Q: The target is a gamma-glutamylcyclotransferase family protein from Gammaproteobacteria, possibly just one domain of it.

Target sequence: MTSTVLTFFYGGLINQRMLDRLGVNPTHREKAVLSGYGLTISPYVNLKREQLGTVFGQIMSVSHDELTKIYQQLKVKYLPQAVSVADSNGQQVAALCYIAPHMDRGIAEYDHVWMLLEAAQQNGFPGWYLELIQSFMPPQGTK

Starting minibinder: SETFKEGNVTVTISPDNSRIEIKITDPNDAAIIEEMKNVKDYELQIRMGNEEDLSKGSYTVVLELKDGKSIHTVYDKDDNKLDEIEIK

This is the structural model for those sequences.
Amino acid sequence: MTSTVLTFFYGGLINQRMLDRLGVNPTHREKAVLSGYGLTISPYVNLKREQLGTVFGQIMSVSHDELTKIYQQLKVKYLPQAVSVADSNGQQVAALCYIAPHMDRGIAEYDHVWMLLEAAQQNGFPGWYLELIQSFMPPQGTK
Amino acid sequence: SETFKEGNVTVTISPDNSRIEIKITDPNDAAIIEEMKNVKDYELQIRMGNEEDLSKGSYTVVLELKDGKSIHTVYDKDDNKLDEIEIK
Repeated sequence: MTSTVLTFFYGGLINQRMLDRLGVNPTHREKAVLSGYGLTISPYVNLKREQLGTVFGQIMSVSHDELTKIYQQLKVKYLPQAVSVADSNGQQVAALCYIAPHMDRGIAEYDHVWMLLEAAQQNGFPGWYLELIQSFMPPQGTK
Repeated sequence: SETFKEGNVTVTISPDNSRIEIKITDPNDAAIIEEMKNVKDYELQIRMGNEEDLSKGSYTVVLELKDGKSIHTVYDKDDNKLDEIEIK
């Protein structure tokens, strides 16, 4: 019998295509909001503490084996933190949230930002949040 | 309750998901605490004291949902409470 844990995702895994590609099958999934943090993508998604910050994403019930599969292959070490997020009904729930304690600054890959932006659009996240995500796009040559 | 380990981090979650306990046992992962000390006005604050108090061993961070509030508490290796922050 496989136990699951509620985890807040704020990166590419909120895109259904990424869940399918990794073979991750959550038993519960809904939109969620994390207050007190800000999103960065530099070069990979991460969170920083930010008093008035807001991060949009999804909470999912996933197994420990699925969490290991997600994070063991990444180039940057992410560690679980405990956070309180507002679920789709506005109620606070406890969740794990994986945050990288160290990340050398870099320029995000175009496809990574697109993957998150697509999911954010599909989830109906606010326009200002879509603009924030887009601000991490690498420069696309100008004249 | 469920317990699992990711390297030097052990996570314990109550059956109703109202309590998450994270035990950190690697001095090299103390960088997580250092990053938190650089965050100004934040809802989750782990008071580290001076670095000398926290850099020498394991510690535990507990998130507990209670009466619509989220409380984060930090304990040292001997289970002494170091800090407590209410998140609204």

A: Every structure and every effect on binding here is a computer prediction, not a measurement.

Q: The first trial makes Val9→Met/Ile32→Glu/Val39→Glu/Leu63→Thr in the binder. On the target, Val9 touches Leu79 and Pro80, Ile32 touches Leu79, Val39 meets Arg49, and strand residue Leu63 covers Ala82, Val83, Ser84 and Ala94. What happens?

A: The set is expected to hurt, and no reliable binding position emerges. Three greasy contact residues turn polar, which may be costly, but no single replacement can be blamed.

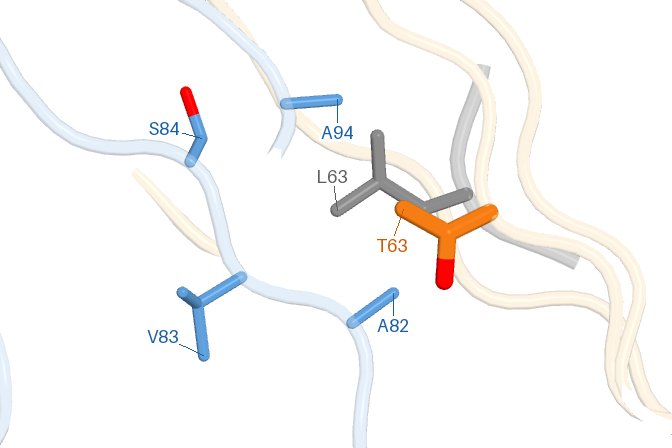
Binder Leu63→Thr beside target Ala82, Val83, Ser84 and Ala94, with the old side chain gray, the new one orange and target residues blue. Throughout, dashed lines are the polar contacts of just the one model drawn; a bond that most other predictions lack is treated as absent in the text.

Q: What about Leu63→Ala alone, at that same four-residue target patch?

A: This is expected to hurt too, so the starting design remains the current lead. The binder's placement is uncertain. Alanine's single methyl group probably cannot cover the surface that leucine does.

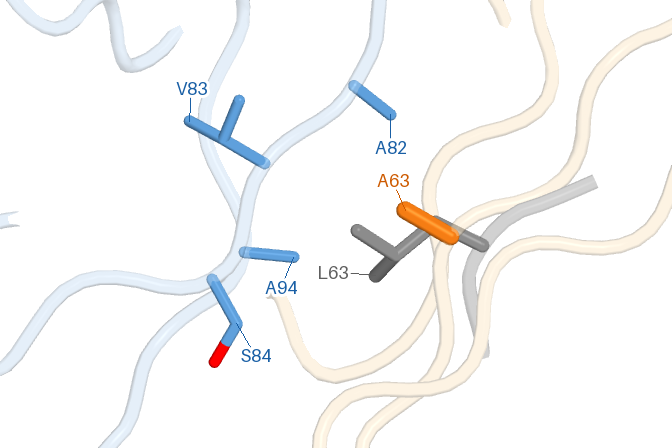
Binder Leu63→Ala with target Ala82, Val83, Ser84 and Ala94.

Q: Val9, on the binder's second strand, rests against target Leu79 and Pro80. How does Val9→Lys fare?

A: It is expected to help greatly and becomes the current lead. Lys9 keeps both contacts and adds a hydrogen bond to the Pro80 backbone. The binder shifts, bringing its Glu6 against target Pro80 and Tyr98. Lysine likely suits the spot because its long carbon chain can pack while its amine reaches a backbone oxygen.

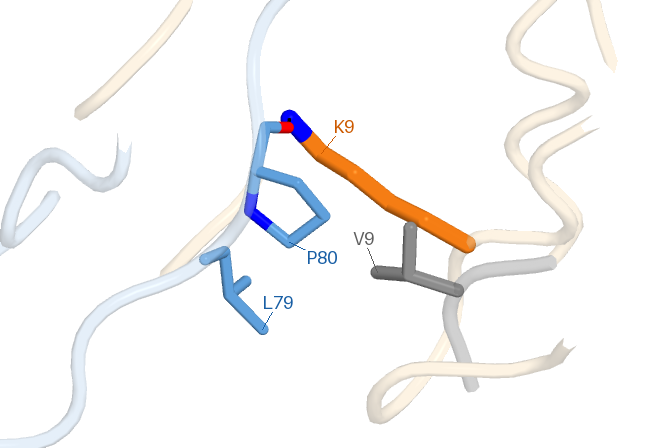
Binder Val9→Lys with target Leu79 and Pro80.

Q: With Lys9 in place, Leu63 still spans target Ala82, Val83, Ser84 and Ala94. What does Leu63→Glu do?

A: Here the replacement is expected to hurt badly. Glu63 retains only Ala82, the binder moves, and its Ala31 leaves target Pro101. A charged carboxylate is probably a poor fit for this largely nonpolar stretch of strand.

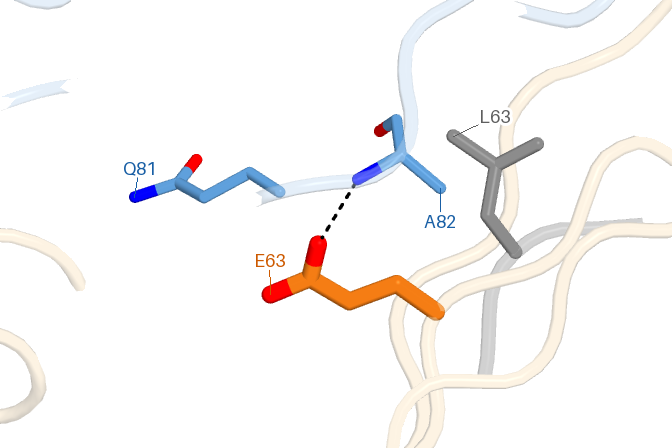
Binder Leu63→Glu near target Gln81 and Ala82, with the old binder overlaid on the new pose.

Q: On the binder's third strand, Ile20 sits against target Ala82, Ala94, Ala95 and Leu96. And Ile20→Phe?

A: That is expected to hurt severely, leaving no trustworthy arrangement of the complex. Both residues are hydrophobic, so shape is the likelier issue: a rigid ring may not fit where isoleucine nestles.

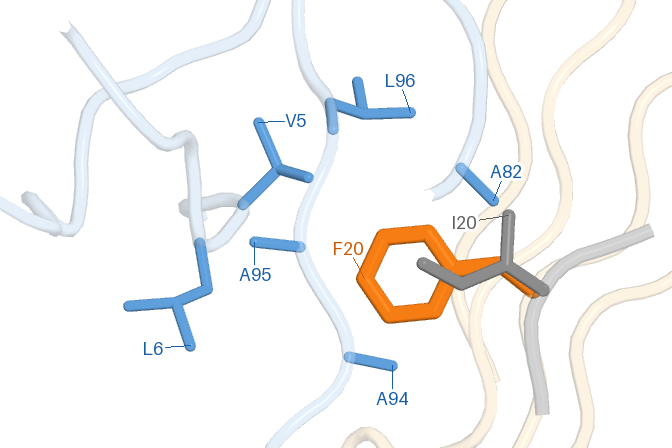
Binder Ile20→Phe with target Val5, Leu6, Ala82, Ala94, Ala95 and Leu96.

Q: Phe4, on the binder's first strand, contacts target His64 and Leu96. What comes of Phe4→Leu?

A: It is expected to hurt a great deal, and the binder finds no convincing position. Leucine is still greasy, but it may lack the reach and flat face needed to lie between those two residues.

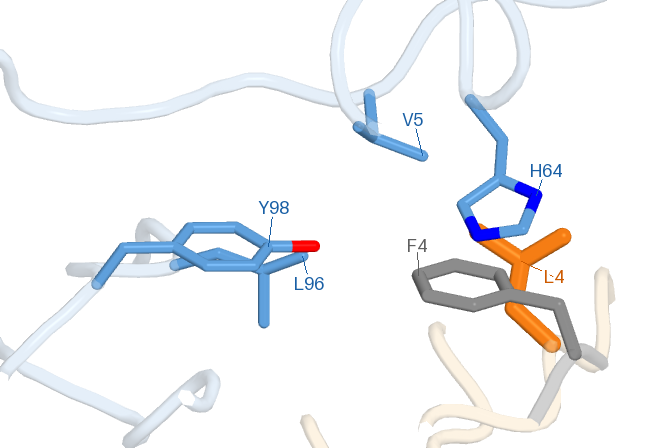
Binder Phe4→Leu, overlaid on the earlier design's pose, with target Val5, His64, Leu96 and Tyr98.

Q: Next is Phe4→Gln/Lys9→Trp/Asn38→Gln/Leu65→Ile. Phe4 and Lys9 have the contacts already described, helix residue Asn38 touches target Arg49, and Leu65, on the fourth strand, touches target Val93 and Ala94. What is the result?

A: Together they are expected to hurt heavily. Gln4 keeps His64 but loses Leu96, Trp9 packs without the Pro80 hydrogen bond, Gln38 has no lasting contact, and Ile65 adds target Gln92. The binder also shifts. Losing the Phe4 ring is a plausible cause, given Phe4→Leu, but this trial does not isolate it.

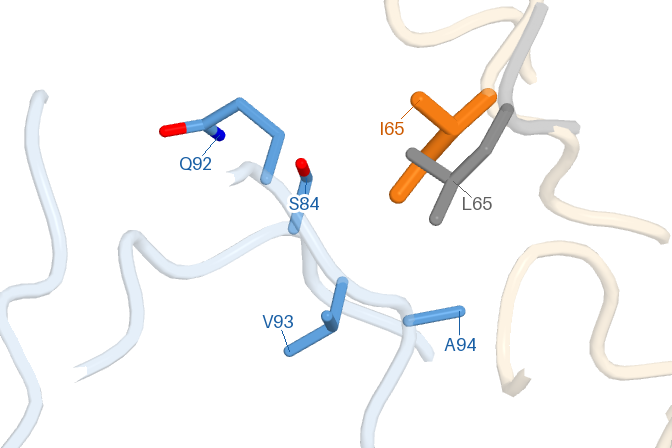
Binder Leu65→Ile with target Ser84, Gln92, Val93 and Ala94.

Q: Consider Glu2→Met/Lys9→Val/Ile22→Val/Leu63→Gly. Glu2 hydrogen-bonds to target Ser3, Lys9 holds Leu79 and Pro80, Ile22 lies on Gln81 and Ala82, and Leu63 covers its usual patch. How does that go?

A: The combination is expected to hurt sharply, with no dependable model of the complex. It undoes the lysine gain, removes the Leu63 side chain, shortens Ile22 and drops a polar partner for Ser3. Any of these could contribute.

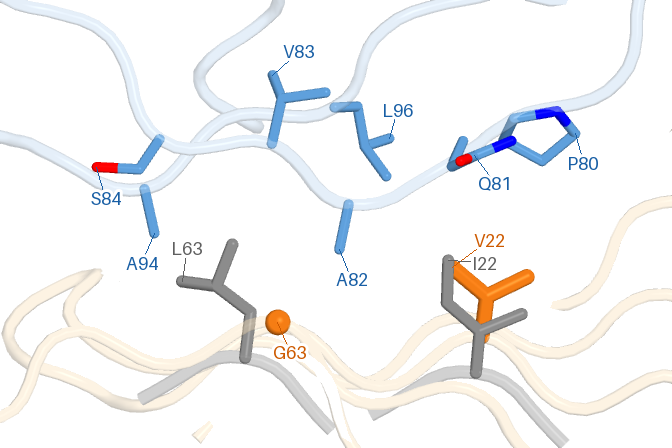
Binder Ile22→Val/Leu63→Gly with target Pro80, Gln81, Ala82, Val83, Ser84, Ala94 and Leu96.

Q: Asn38, in the binder's first helix, leans on target Arg49. What about Asn38→Glu?

A: It is expected to make little difference, and the current lead stays. Glu38 hydrogen-bonds to target His102 instead of pairing with the arginine, while binder Glu6 loses its packing on Tyr98. The gains and losses may simply cancel.

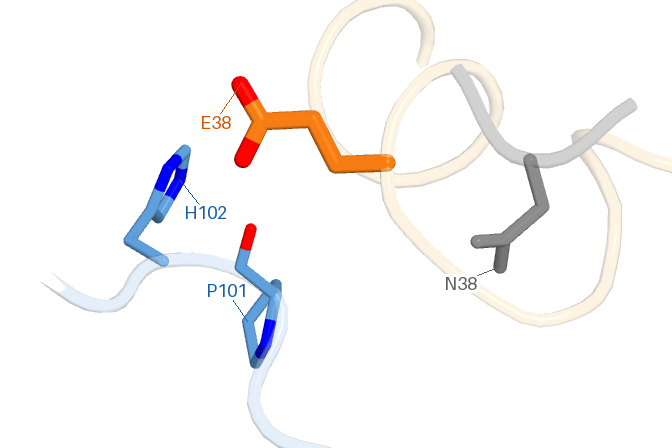
Binder Asn38→Glu near target Pro101 and His102, with the old binder overlaid on the new pose.

Q: Glu34, in the same helix, has no consistent contact with the target. What does Glu34→Ile bring?

A: This one is expected to hurt considerably. Ile34 makes no consistent contact either, yet the binder moves and its Ala31 comes off target Pro101. The contacts at position 34 do not explain the result.

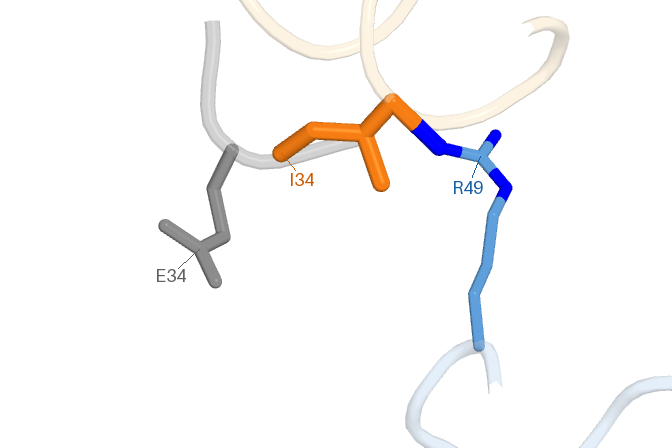
Binder Glu34→Ile and target Arg49, with the old binder overlaid on the new pose.

Q: Now take Glu6→Trp/Lys9→Tyr/Asn17→Ser/Leu65→Ile. Glu6 hydrogen-bonds to target His64 and touches Pro80 and Tyr98. Lys9 bonds to the Pro80 backbone, loop residue Asn17 bonds to the Ala94 backbone, and Leu65 meets Val93 and Ala94. What is predicted?

A: Binding is expected to stay about level, so none is kept. Trp6 spreads across target His64, Leu67, Thr68, Tyr71, Gln72, Pro80 and Tyr98, and bonds to the Tyr78 backbone. Tyr9 packs but lacks lysine's hydrogen bond, Ser17 pairs backbone to backbone with Ala94, and Ile65 adds Gln92. Tryptophan's broad contact may offset a loss at position 9, though the effects cannot be separated.

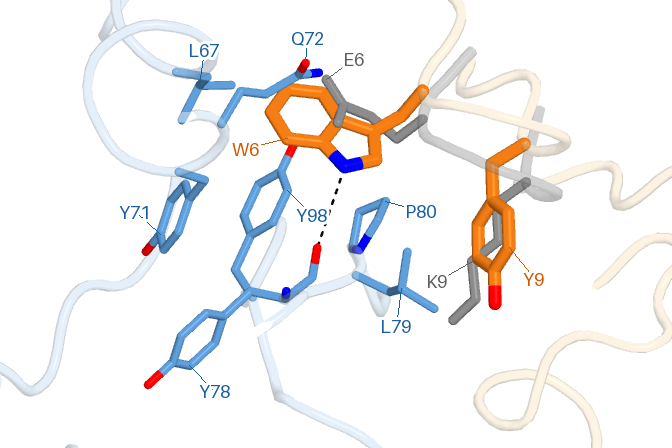
Binder Glu6→Trp/Lys9→Tyr with target Leu67, Tyr71, Gln72, Tyr78, Leu79, Pro80 and Tyr98.

Q: And Glu6→Asp alone, where the first-strand glutamate reaches target His64, Pro80 and Tyr98?

A: It is expected to help, and this design takes over as the current lead. Asp6 still touches Pro80 and Tyr98, but now hydrogen-bonds to Tyr98 instead of His64. The binder's helix gains hydrogen bonds from Glu35 to target Gln81 and from Asn38 to the Pro101 backbone. Binder Ala31 trades Pro101 for Lys77, and Ile13 loses Leu96. The shorter acid may let the binder seat more comfortably while keeping the same charge.

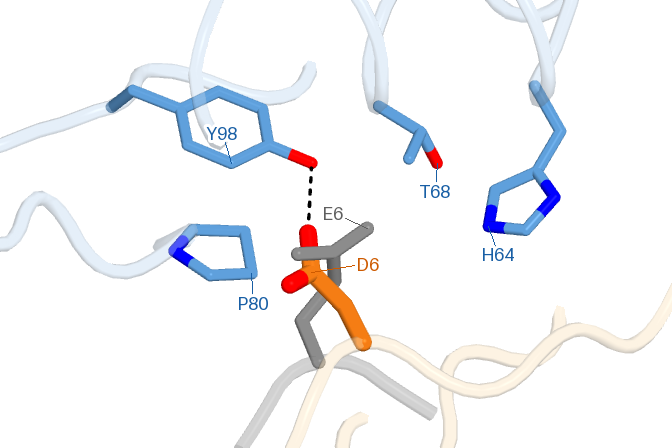
Binder Glu6→Asp with target His64, Thr68, Pro80 and Tyr98.

Q: What of Asn8→Asp/Met48→Lys/Glu51→Gln/Leu65→Ile? Asn8, in a loop, and Met48 and Glu51, in the second helix, make no regular target contact. Leu65 touches target Val93 and Ala94.

A: The group is expected to help, and all four pass into the current lead. Only Ile65 touches the target, at Gln92 and Val93. Binder Ile13 regains Leu96, while Asn17 meets target Leu6 and now bonds to Ala94 through its own backbone. Isoleucine suits strands, but it also appeared in trials that did not improve, so it cannot take the credit alone.

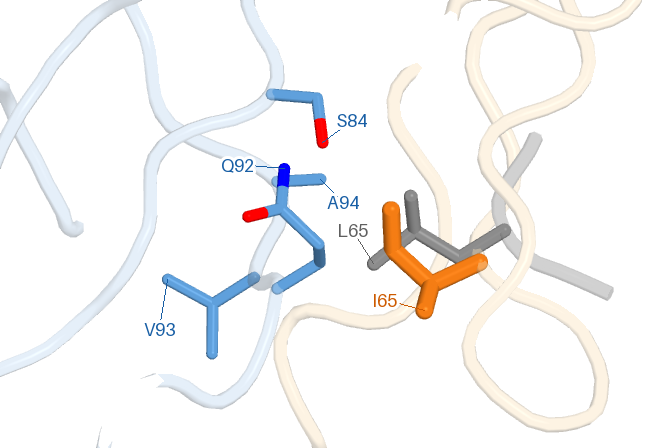
Binder Leu65→Ile with target Ser84, Gln92, Val93 and Ala94.

Q: How does Ile20→Phe do on this updated design, where isoleucine still contacts target Ala82, Ala94, Ala95 and Leu96?

A: Again it is expected to hurt severely, and the binder cannot be placed with confidence. The same result in two backgrounds strengthens the inference that this site has little room for a ring.

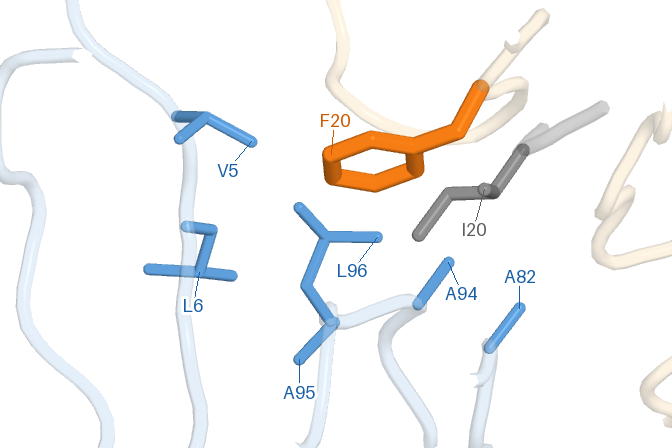
Binder Ile20→Phe with target Val5, Leu6, Ala82, Ala94, Ala95 and Leu96.

Q: Binder Phe4 now touches target Val5, His64 and Leu96. What follows from Phe4→Tyr?

A: No real change is expected, and phenylalanine stays. Tyr4 keeps only His64 and binder Ile13 loses Leu96, but binder Asp29 forms a salt bridge with target Lys77. Since tyrosine is tolerated where leucine is not, the aromatic ring seems to matter.

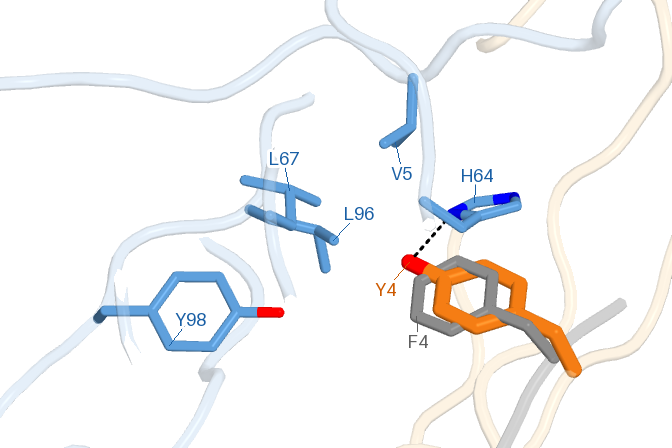
Binder Phe4→Tyr with target Val5, His64, Leu67, Leu96 and Tyr98.

Q: Then comes Phe4→Ile/Ile32→Gln/Glu34→Gln/Ile65→Val. Phe4 has those three contacts, Ile32 only grazes target Leu79, Glu34 now rests on Pro101, and Ile65 meets Gln92 and Val93. Where does that land?

A: These are expected to hurt substantially. Ile4 loses Leu96, Gln34 loses Pro101, Gln32 reaches Pro101 and His102, and Val65 adds Ala94. Binder Met36 gains target Gln81 and Ile99, but Asp6 and Lys9 lose their packing and hydrogen bond, respectively, with Pro80. Removing the ring at position 4 is again a suspect, though unproven here.

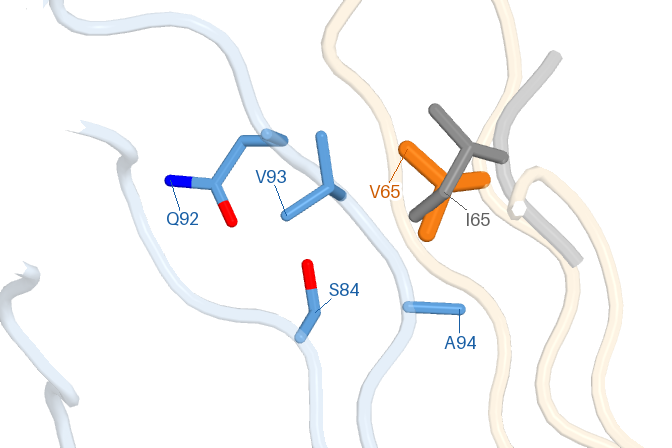
Binder Ile65→Val with target Ser84, Gln92, Val93 and Ala94.

Q: Tyr42, in a binder loop, lies against target Arg49. What is the effect of Tyr42→Arg?

A: It is expected to hurt. Arg42 holds no stable contact, and the binder shifts, losing the Lys9 bond to target Pro80, Ile13's contact with Leu96 and Glu34's with Pro101. An aromatic ring can pack favorably against arginine, whereas a second positive charge is probably repelled.

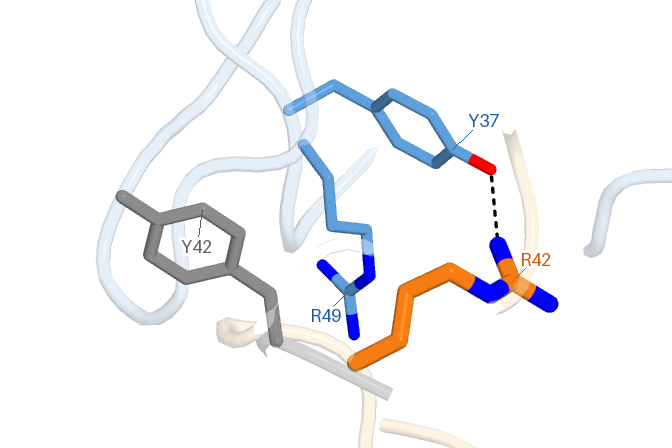
Binder Tyr42→Arg with target Tyr37 and Arg49.

Q: Ile22, on the binder's third strand, contacts target Gln81 and Ala82. What about Ile22→Tyr?

A: That is expected to hurt greatly, and no credible bound position remains. As at nearby position 20, a large ring probably crowds a close fit against the target's strand.

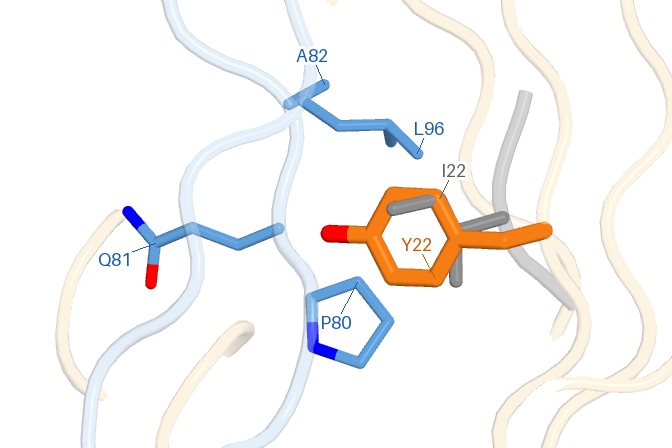
Binder Ile22→Tyr with target Pro80, Gln81, Ala82 and Leu96.

Q: Which design comes out best overall?

A: The one carrying Glu6→Asp/Asn8→Asp/Val9→Lys/Met48→Lys/Glu51→Gln/Leu65→Ile. It is expected to bind far better than the start, and its interface is predicted with confidence.

Final sequence: SETFKDGDKTVTISPDNSRIEIKITDPNDAAIIEEMKNVKDYELQIRKGNQEDLSKGSYTVVLEIKDGKSIHTVYDKDDNKLDEIEIK

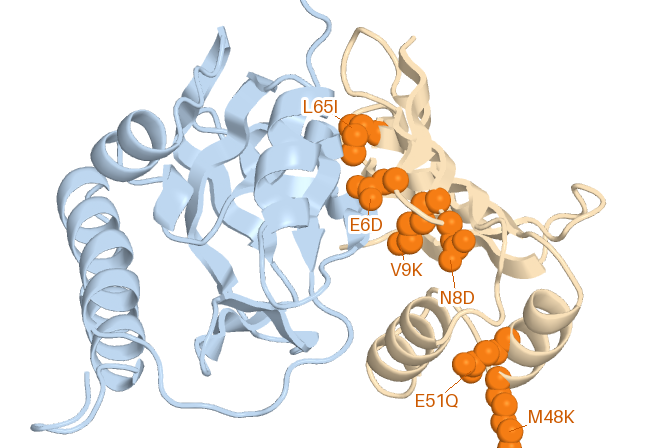
The whole final complex, with the target pale blue, the binder pale orange and side chains that differ from the start as orange spheres.

Q: What does this target want from a binder?

A: The predictions favor a close-fitting hydrophobic face on the target's strands around Ala82, Ala94 and Leu96. Binder Ile20, Ile22 and Leu63 supply it, supported by Val11, Ile13 and Ile65. Position 4 does best with an aromatic ring against target His64.

Around that core, they favor polar side chains of the right length: binder Lys9 reaching the target's Pro80 backbone, and Asp6 bonding to Tyr98. Target Arg49 is well matched by binder Tyr42, with Glu43 forming a salt bridge alongside.

They argue against bulky rings at binder positions 20 and 22, a small or acidic residue at 63, loss of the ring at 4, isoleucine at 34, and arginine at 42.